Fitting an antibody to a CopG family transcriptional regulator

The site on this CopG family transcriptional regulator poses a mixed chemical problem. Its helices set hydrophobic side chains among charged ones, and a polar loop lies alongside. A binder has to cover the greasy patches while giving polar groups either a partner or access to water.

Target sequence: MGSSPLSIRFDDAVLERLRRRASARDATASGWAQRLVDEGLRQQEFVGIVFRDGPSGRRAGLMGGPDVWEVVSAVRGSDQRGDAAIVAAARDLDLSVARVQTAVAYYGAHAEEIDAEIVENEIAADEALRAWRAQQQLLS

Starting antibody Fv: VH: QVQLVQSGAEVKKPGASVKVSCKAFGYTSKSPFMHWVRQAPGQGLEWVGWIALTKDLARYAQKFQGRVTMTRDTSISTAYMELSRLRSDDTAVYYCARYRGGLFYGFASWGQGTMVTVSS VL: DIQMTQSPSSVSASVGDRVTIACQASQYISFNLNWYQQRPGKAPQLLIYAADRLESGVPSRFSGSGSGTDFTLTINSLQPEDFATYYCQQGHGMRLTFGGGTKLEIK

The predicted pose of the binder on its target:
């Protein structure tokens, strides 16, 4: 199902900032605006989630804490289940239980996004380990 | 409720290539990956690899590295697996499969399988 | 890669019997272990995911247990339709692997 357009008039100063930030990302102003609005709505729905740029792209994370994918990975890899896995992840990551619950709730709504990030990180880690092992073999 | 429909059986000679398609119908799965699994006659299940449906990203089992390429065409909801330099021991049924609901749910959807026969 | 060792490779049993199949991972995989049933000439079907969660529509006579490296599938009160081959599969690593399979045959 397609979408209906929504026309917005911005203050000139805001529009200039939007165009500048979009251009720096090789994005259209409308595309970047749409993304920022979606992120803002998600931040209202999931209090404590922020979106930030990093070497691997723009990702959801806990404010002042790890990315959501990192929290979900800890929960997935736990030797505990249910609430106990949340408590274990909170302990291991030095986070409150409530913050881990927020990340898990975000995952429930955005699993495809977070699953892809988990796999991207696993691939990057494996490639780095292979590179490191090749270096050690050469230097041995 | 995702239904996966694969292309028909193929007979190939050693050294040739085969490209199997897998088209998805029904409700959209939350899993971002299409997996491929094969089974030689009388043998167990063997994972071939996966391709991400939302990014240009794939991973293959070590055994197939360099011989397999997985692609997708999102406009027609179809994934492909191409295996090159075929050998007689590549004779197998090739399945596409998807997890339901992400990394936590196992392969809940399977294609019907595509028999690939490699004979001289 | 994470190797999955499945035992026994085959088992003969009678209707009504209780059957247990083991699966062992070469590395820690938490609860990321799935079980499949495959009848001759058919695609595999998911039975158990996340070590002990029954897939929708799977009879309660099937159960799974375990975590870490050691897992079991149990079939209580075997039925005629249960004679099939069973596979475990780990989803923990970026490269997935299956166990070698256990063929369940009528005694």
């Amino acid at each position: 199902m397609g979408s209906s357009p929504l026309s917005i008039r911005f203050d000139d100063a805001v529009l200039e900032r939007l165009r500048r930030r979009a251009s720096a990302r090789d994005a259209t102003a409308s595309g970047w605006a749409q993304r920022l609005v979606d992120e803002g709505l998600r931040q209202q729905e999931f209090v404590g989630i922020v979106f930030r740029d990093g070497p691997s792209g723009r990702r959801a994370g806990l404010m002042g804490g790890p990315d959501v994918w990192e929290v979900v990975s800890a929960v997935r890899g736990s030797d505990q289940r249910g609430d106990a896995a949340i408590v274990a992840a909170a302990r291991d990551l030095d986070l409150s239980v409530a913050r881990v619950q927020t990340a898990v709730a975000y995952y429930g709504a955005h699993a495809e996004e977070i699953d892809a990030e988990i796999v991207e990180n696993e691939i990057a880690a494996d490639e780095a380990l292979r590179a490191w092992r090749a270096q050690q073999q050469l230097l041995s | 409720q995702v239904q996966l429909v694969q292309s028909g059986a193929e007979v190939k000679k050693p050294g040739a290539s085969v490209k199997v398609s897998c088209k998805a119908f029904g409700y959209t799965s939350k899993s971002p990956f299409m997996h491929w699994v094969r089974q030689a006659p009388g043998q167990g299940l063997e994972w071939v690899g996966w391709i991400a449906l939302t990014k240009d990203l794939a991973r293959y089992a070590q055994k197939f590295q360099g011989r397999v390429t997985m692609t997708r065409d999102t406009s027609i909801s179809t994934a492909y697996m191409e295996l090159s330099r075929l050998r007689s021991d590549d004779t197998a049924v090739y399945y596409c499969a998807r997890y339901r609901g992400g990394l936590f749910y196992g392969f809940a959807s399977w294609g019907q399988g595509t028999m690939v026969t490699v004979s001289s | 890669d994470i190797q999955m060792t499945q035992s026994p490779s085959s088992v003969s049993a009678s209707v009504g019997d209780r059957v247990t199949i083991a699966c062992q991972a070469s590395q820690y995989i938490s609860f990321n272990l799935n079980w499949y049933q495959q009848r001759p000439g058919k695609a595999p079907q998911l039975l158990i995911y996340a070590a002990d969660r029954l897939e929708s529509g799977v009879p309660s006579r099937f159960s799974g247990s375990g975590s870490g490296t050691d897992f079991t599938l149990t079939i209580n009160s075997l039925q005629p339709e249960d004679f099939a081959t069973y596979y475990c599969q780990q989803g923990h690593g970026m490269r997935l692997t299956f166990g070698g399979g256990t063929k369940l045959e009528i005694k």

Every structure here, and every gain, loss or neutral effect, is a computational estimate rather than a measurement. The prefixes H: and L: mark the antibody's heavy and light chains, each numbered sequentially, and unprefixed residues belong to the target. Each mutant is made from and compared with the working design, the best so far, which changes only when a substitution improves on it.

Problem: For binding, is H:arginine 59 to asparagine an upgrade or a downgrade?

Solution: Neither; the prediction is a sideways move. In CDR-H2, H:Arg59 rests against Ile123 and forms a salt bridge with Glu127. Asparagine keeps only the Ile123 contact, suggesting that the salt bridge is dispensable.

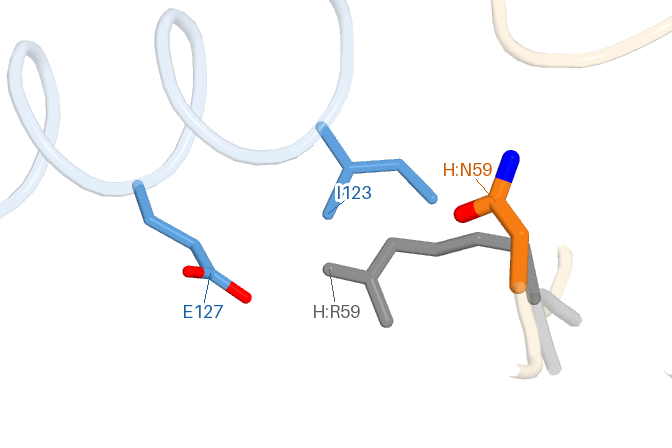
H:arginine 59 to asparagine near Ile123 and Glu127, with the old side chain gray, the new one orange and target residues blue. In every panel, a dashed line is a polar contact in that particular model; a bond that most other predictions lack is treated as absent in the text.

Problem: Is L:arginine 53 to leucine tolerated without loss of affinity?

Solution: No, predicted affinity falls. L:Arg53 in CDR-L2 sits near the like-charged Arg81, so removing its charge might seem helpful. However, the mutant cannot be placed reliably on the target, leaving no contacts to explain the loss.

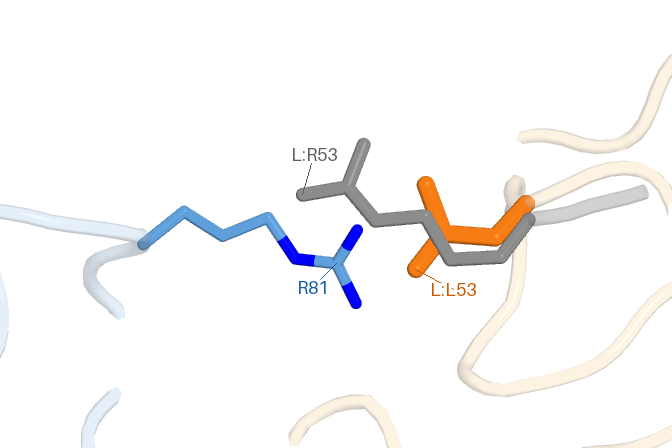
L:arginine 53 to leucine, with Arg81.

Problem: Does the L:glycine 91 to asparagine mutant bind more tightly or more loosely?

Solution: More tightly in the model, and it becomes the working design. L:Gly91 in CDR-L3 only grazes Arg76, whereas L:Asn91 and its neighbor L:His92 hydrogen-bond to it through their backbones. The H:Leu103 backbone also gains a bond to Tyr107, though H:Lys55 stops packing against Glu120. Asparagine may help by steadying a loop that glycine leaves flexible.

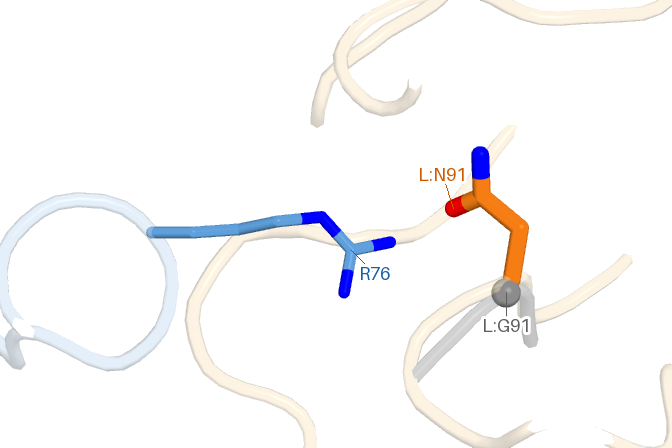
L:glycine 91 to asparagine, with Arg76.

Problem: Does L:asparagine 91 to tryptophan reduce the hold on the target?

Solution: Yes, the predicted hold is greatly reduced. Asparagine supports a backbone bond to Arg76, while tryptophan yields no dependable model of the complex. Its large rings may simply not fit here.

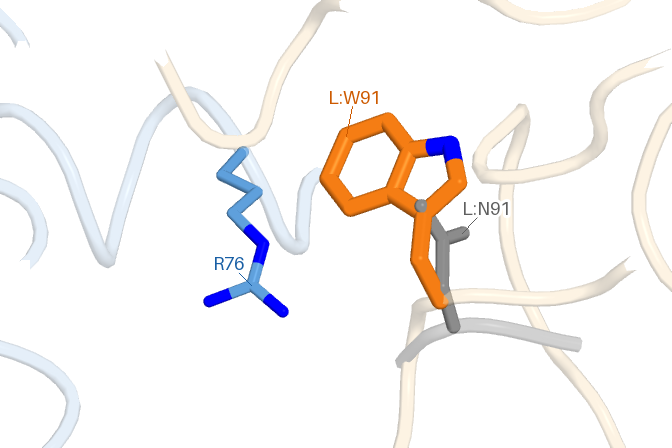
L:asparagine 91 to tryptophan, with Arg76.

Problem: Good or bad for binding: L:glycine 93 to arginine?

Solution: Good, by prediction, and the substitution is kept. L:Gly93 has no consistent target contact, but arginine lies against Glu122. The L:Met94 backbone now bonds to Glu122 and L:Asn32 to the Arg76 backbone, while the H:Leu103 bond to Tyr107 drops out. A long, positive side chain plausibly suits this acidic helix, although no salt bridge appears.

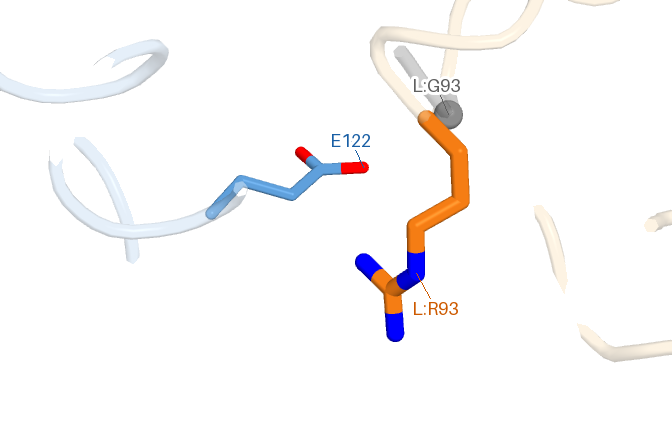
L:glycine 93 to arginine, with Glu122.

Problem: What is the impact of H:alanine 52 to leucine on binding strength?

Solution: Computed binding strength increases, and leucine joins the working design. Alanine at this CDR-H2 position makes no lasting contact, whereas leucine reaches Ala116, probably filling a gap with nonpolar surface. H:Lys30 gains a backbone-to-backbone bond with Glu112, and H:Thr54 settles against that residue too, though H:Leu103 loses touch with Val119.

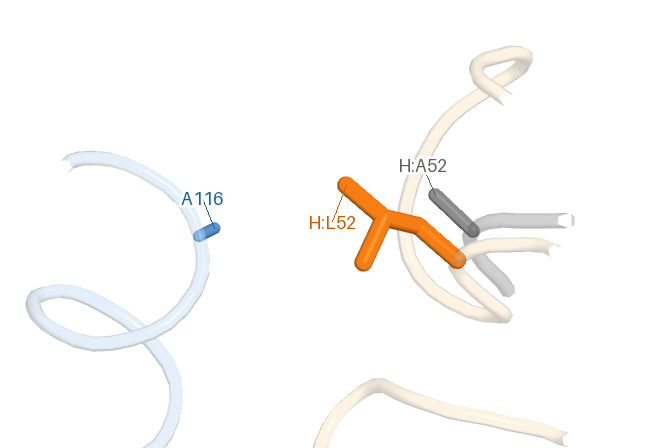
H:alanine 52 to leucine, with Ala116.

Problem: Is L:phenylalanine 31 to glutamate an upgrade or a downgrade?

Solution: A large predicted downgrade. The CDR-L1 ring spans Asp79, Gln80 and Arg81, but glutamate touches only Arg81. Hydrogen bonds from L:Tyr28 to Ser78 and from L:Asn32 to Arg76 also disappear. Broad coverage of this loop seems to matter more than a charge complementary to Arg81.

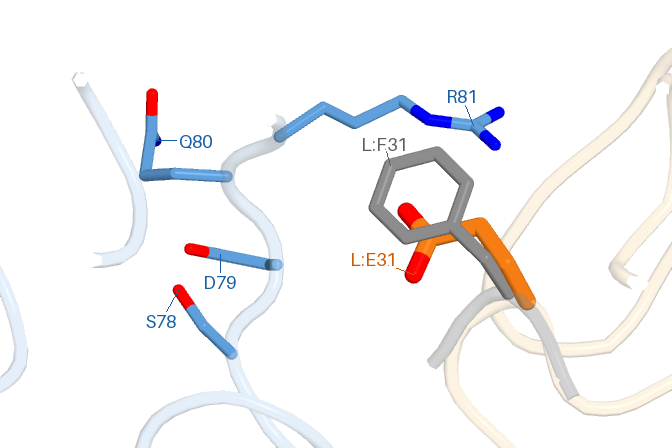
L:phenylalanine 31 to glutamate, with Ser78, Asp79, Gln80 and Arg81.

Problem: Is L:asparagine 32 to tyrosine tolerated without loss of affinity?

Solution: No, modelled affinity drops sharply. Both residues touch Arg76 and bond to its backbone. The losses lie elsewhere: L:Tyr28 gives up its bonds to Gly77 and Ser78, and H:Phe104 leaves Val72. The bulkier ring probably displaces its neighbors.

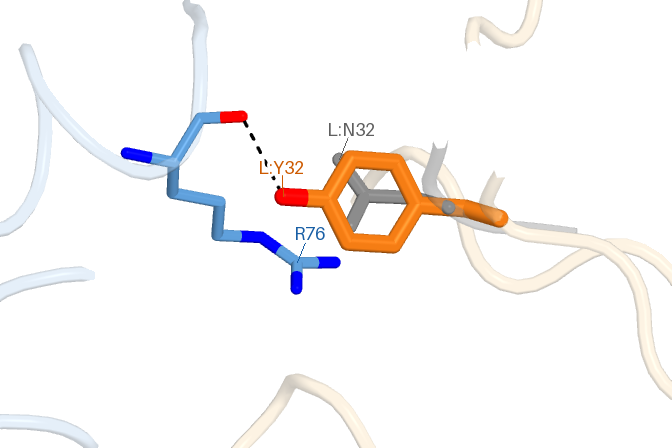
L:asparagine 32 to tyrosine, with Arg76.

Problem: Does the L:methionine 94 to tyrosine mutant bind more tightly or more loosely?

Solution: Neither; it is expected to bind about as well, so methionine stays. Tyrosine retains the contacts with Glu122, Ile123 and Asp126, reaches Val119 and hydrogen-bonds to Asp126. L:Arg93 gains a salt bridge with Glu122, while H:Leu57 loses Ile123. The added contacts bring no clear net benefit.

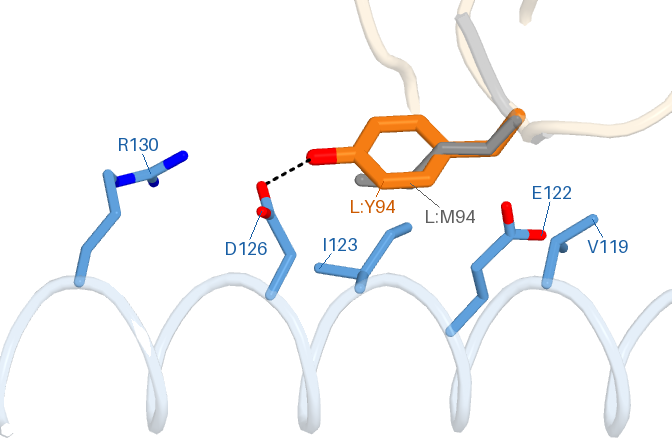
L:methionine 94 to tyrosine, with Val119, Glu122, Ile123, Asp126 and Arg130.

Problem: Does L:alanine 50 to tyrosine reduce the hold on the target?

Solution: No, the computed hold is about the same, and alanine remains. Either residue bonds to Arg81 through its own backbone. The ring adds packing against Arg81, but H:Leu103 loses its bond to Arg76, and these effects may cancel.

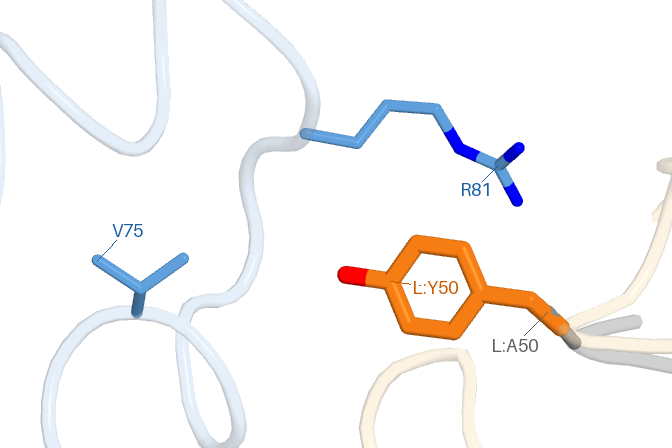
L:alanine 50 to tyrosine, with Val75 and Arg81.

Problem: Good or bad for binding: L:serine 30 to glutamine?

Solution: Very bad, according to the prediction. Serine nestles against Gly77 and bonds to the backbones of Arg76 and Ser78. Glutamine keeps all this and adds a bond to Gly77, yet in CDR-H3, H:Leu103 loses its bond to Arg76 and H:Phe104 parts from Val72 and Tyr107. Despite some gains elsewhere, the longer side chain may shift how the antibody sits.

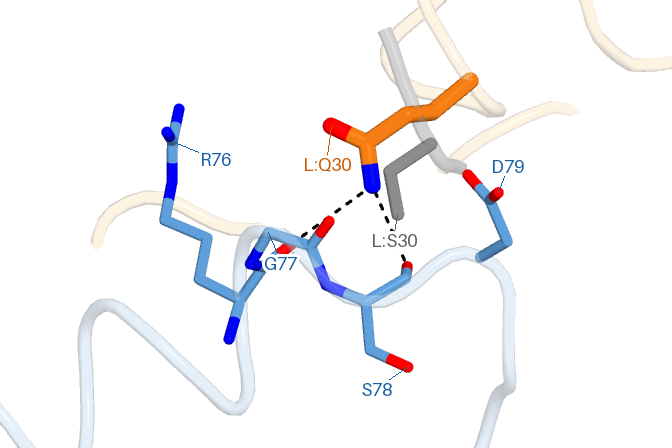
L:serine 30 to glutamine, with Arg76, Gly77, Ser78 and Asp79.

Problem: How does L:methionine 94 to phenylalanine affect binding strength?

Solution: Predicted strength is essentially unaffected, and methionine again stays. Phenylalanine preserves the existing contacts and adds Val119, while L:Arg95 comes near the like-charged Arg130. As with tyrosine, there appears to be room for a ring but little reward.

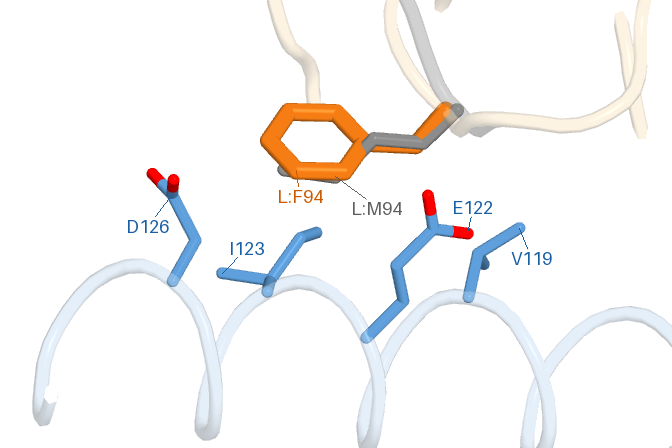
L:methionine 94 to phenylalanine, with Val119, Glu122, Ile123 and Asp126.

Problem: Is H:arginine 59 to phenylalanine an upgrade or a downgrade?

Solution: A steep downgrade in predicted binding. Arginine engages Ile123 and Glu127, but this mutant's placement is too uncertain to read contacts from. Since asparagine is tolerated in the starting design, losing the salt bridge is an unlikely explanation. A rigid, nonpolar ring may instead suit this position poorly.

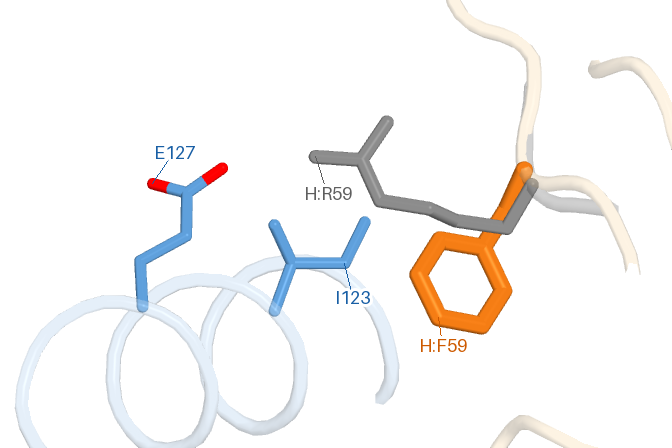
H:arginine 59 to phenylalanine, laid onto the earlier design's pose, with Ile123 and Glu127.

Problem: Is H:phenylalanine 33 to glutamate tolerated without loss of affinity?

Solution: No, a large loss is predicted. H:Phe33 in CDR-H1 presses against Val119, which glutamate hardly reaches, and L:Arg93 also loses Glu122. New packing by other heavy-chain residues does not compensate. A carboxylate is probably poor cover for this hydrophobic spot.

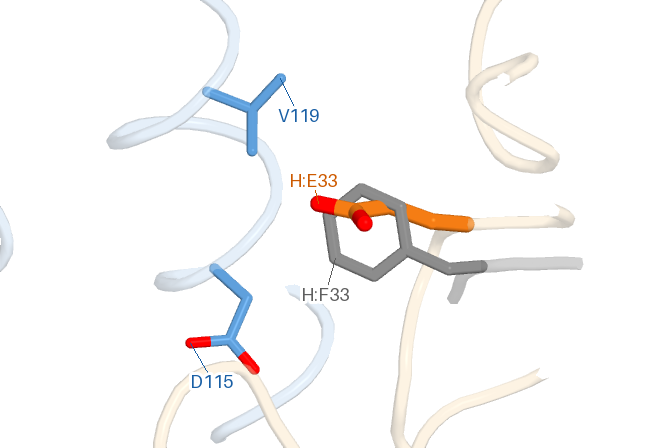
H:phenylalanine 33 to glutamate, with Asp115 and Val119.

Problem: Does the H:serine 31 to glycine mutant bind more tightly or more loosely?

Solution: More loosely, as modelled. Both residues merely brush Glu112, but with glycine the adjacent H:Lys30 loses its backbone bond to that residue. Extra flexibility in CDR-H1 may be responsible.

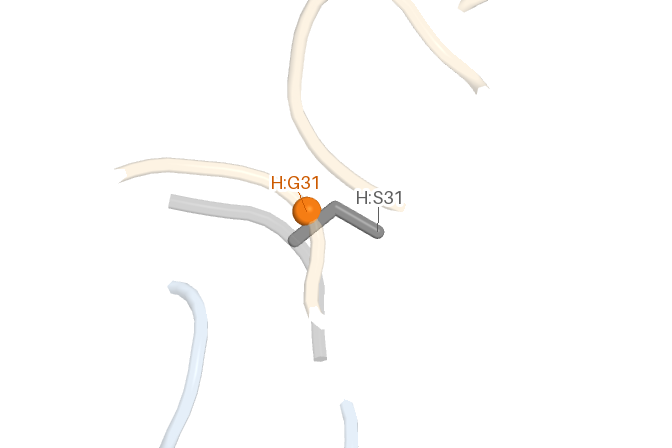
H:serine 31 to glycine, with no target residue close enough to be drawn.

Problem: Does H:phenylalanine 33 to threonine reduce the hold on the target?

Solution: Yes, the expected hold is far weaker. Threonine scarcely meets Val119, and H:Lys30, H:Pro32 and H:Thr54 lose contacts with Glu112, despite new packing around Ala116 and Glu120. Because this uncharged residue also fares badly, the missing ring is the likely cause shared with glutamate.

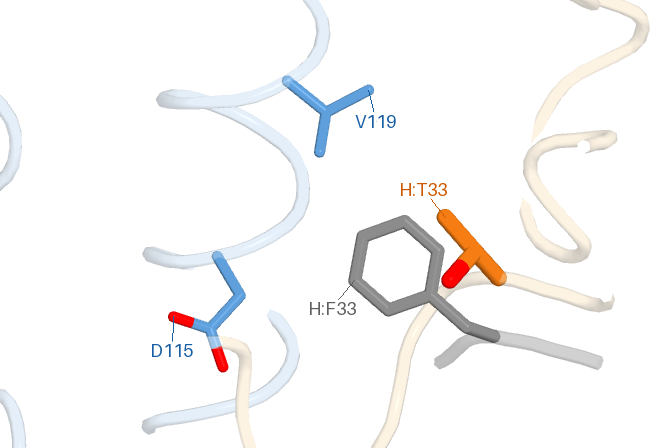
H:phenylalanine 33 to threonine, with Asp115 and Val119.

Problem: Good or bad for binding: L:arginine 53 to tyrosine?

Solution: Neither, by prediction, so arginine stays. Tyrosine replaces the like-charge encounter with packing against Arg81. With leucine worse in the starting design and tyrosine neutral here, that repulsion does not appear to be limiting.

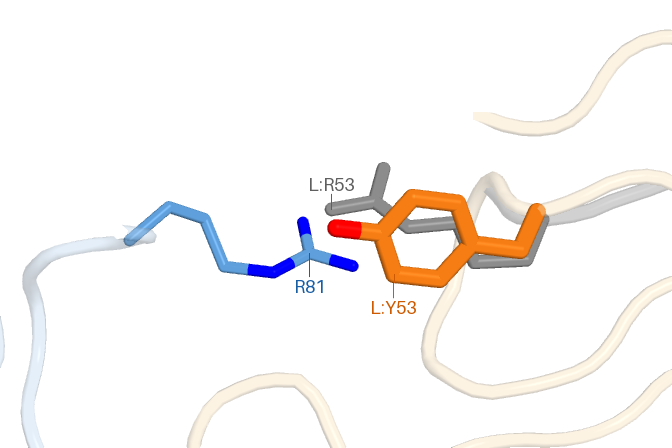
L:arginine 53 to tyrosine, with Arg81.

The best design overall carries L:glycine 91 to asparagine, L:glycine 93 to arginine and H:alanine 52 to leucine. It is predicted to bind far better than the start, with a confidently modelled interface.

Final sequence: VH: QVQLVQSGAEVKKPGASVKVSCKAFGYTSKSPFMHWVRQAPGQGLEWVGWILLTKDLARYAQKFQGRVTMTRDTSISTAYMELSRLRSDDTAVYYCARYRGGLFYGFASWGQGTMVTVSS VL: DIQMTQSPSSVSASVGDRVTIACQASQYISFNLNWYQQRPGKAPQLLIYAADRLESGVPSRFSGSGSGTDFTLTINSLQPEDFATYYCQQNHRMRLTFGGGTKLEIK

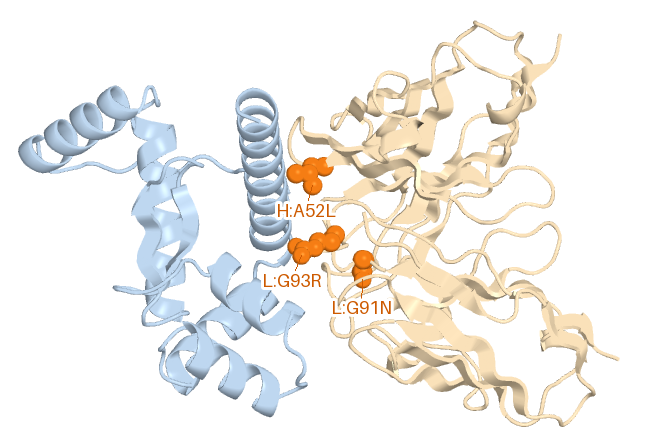
The whole final complex, with the target pale blue, the binder pale orange and side chains that differ from the start as orange spheres.

Along the helix from Glu112 to Glu127, the predictions favor hydrophobic cover: the ring of H:Phe33 on Val119, H:Leu52 on Ala116, and H:Trp50 and H:Leu57 around Ile123. L:Arg93 supplies reach toward Glu122, and methionine or an aromatic residue serves about equally at L:94.

From Arg76 to Arg81, they favor compact polar residues at L:30, L:32 and L:91 and a broad ring at L:31. These accompany hydrogen bonds from L:Tyr28 to the target backbone and packing by H:Leu103 and H:Phe104 around Arg76.

The predictions disfavor enlarging those compact residues, replacing the rings at H:33 or L:31 with smaller polar groups, and placing phenylalanine at H:59 or leucine at L:53. Glycine is a poorer choice than the final residue at H:31, L:91 and L:93. An added contact or a removed charge repulsion is no guarantee of better predicted binding, so each substitution is best judged across the whole interface.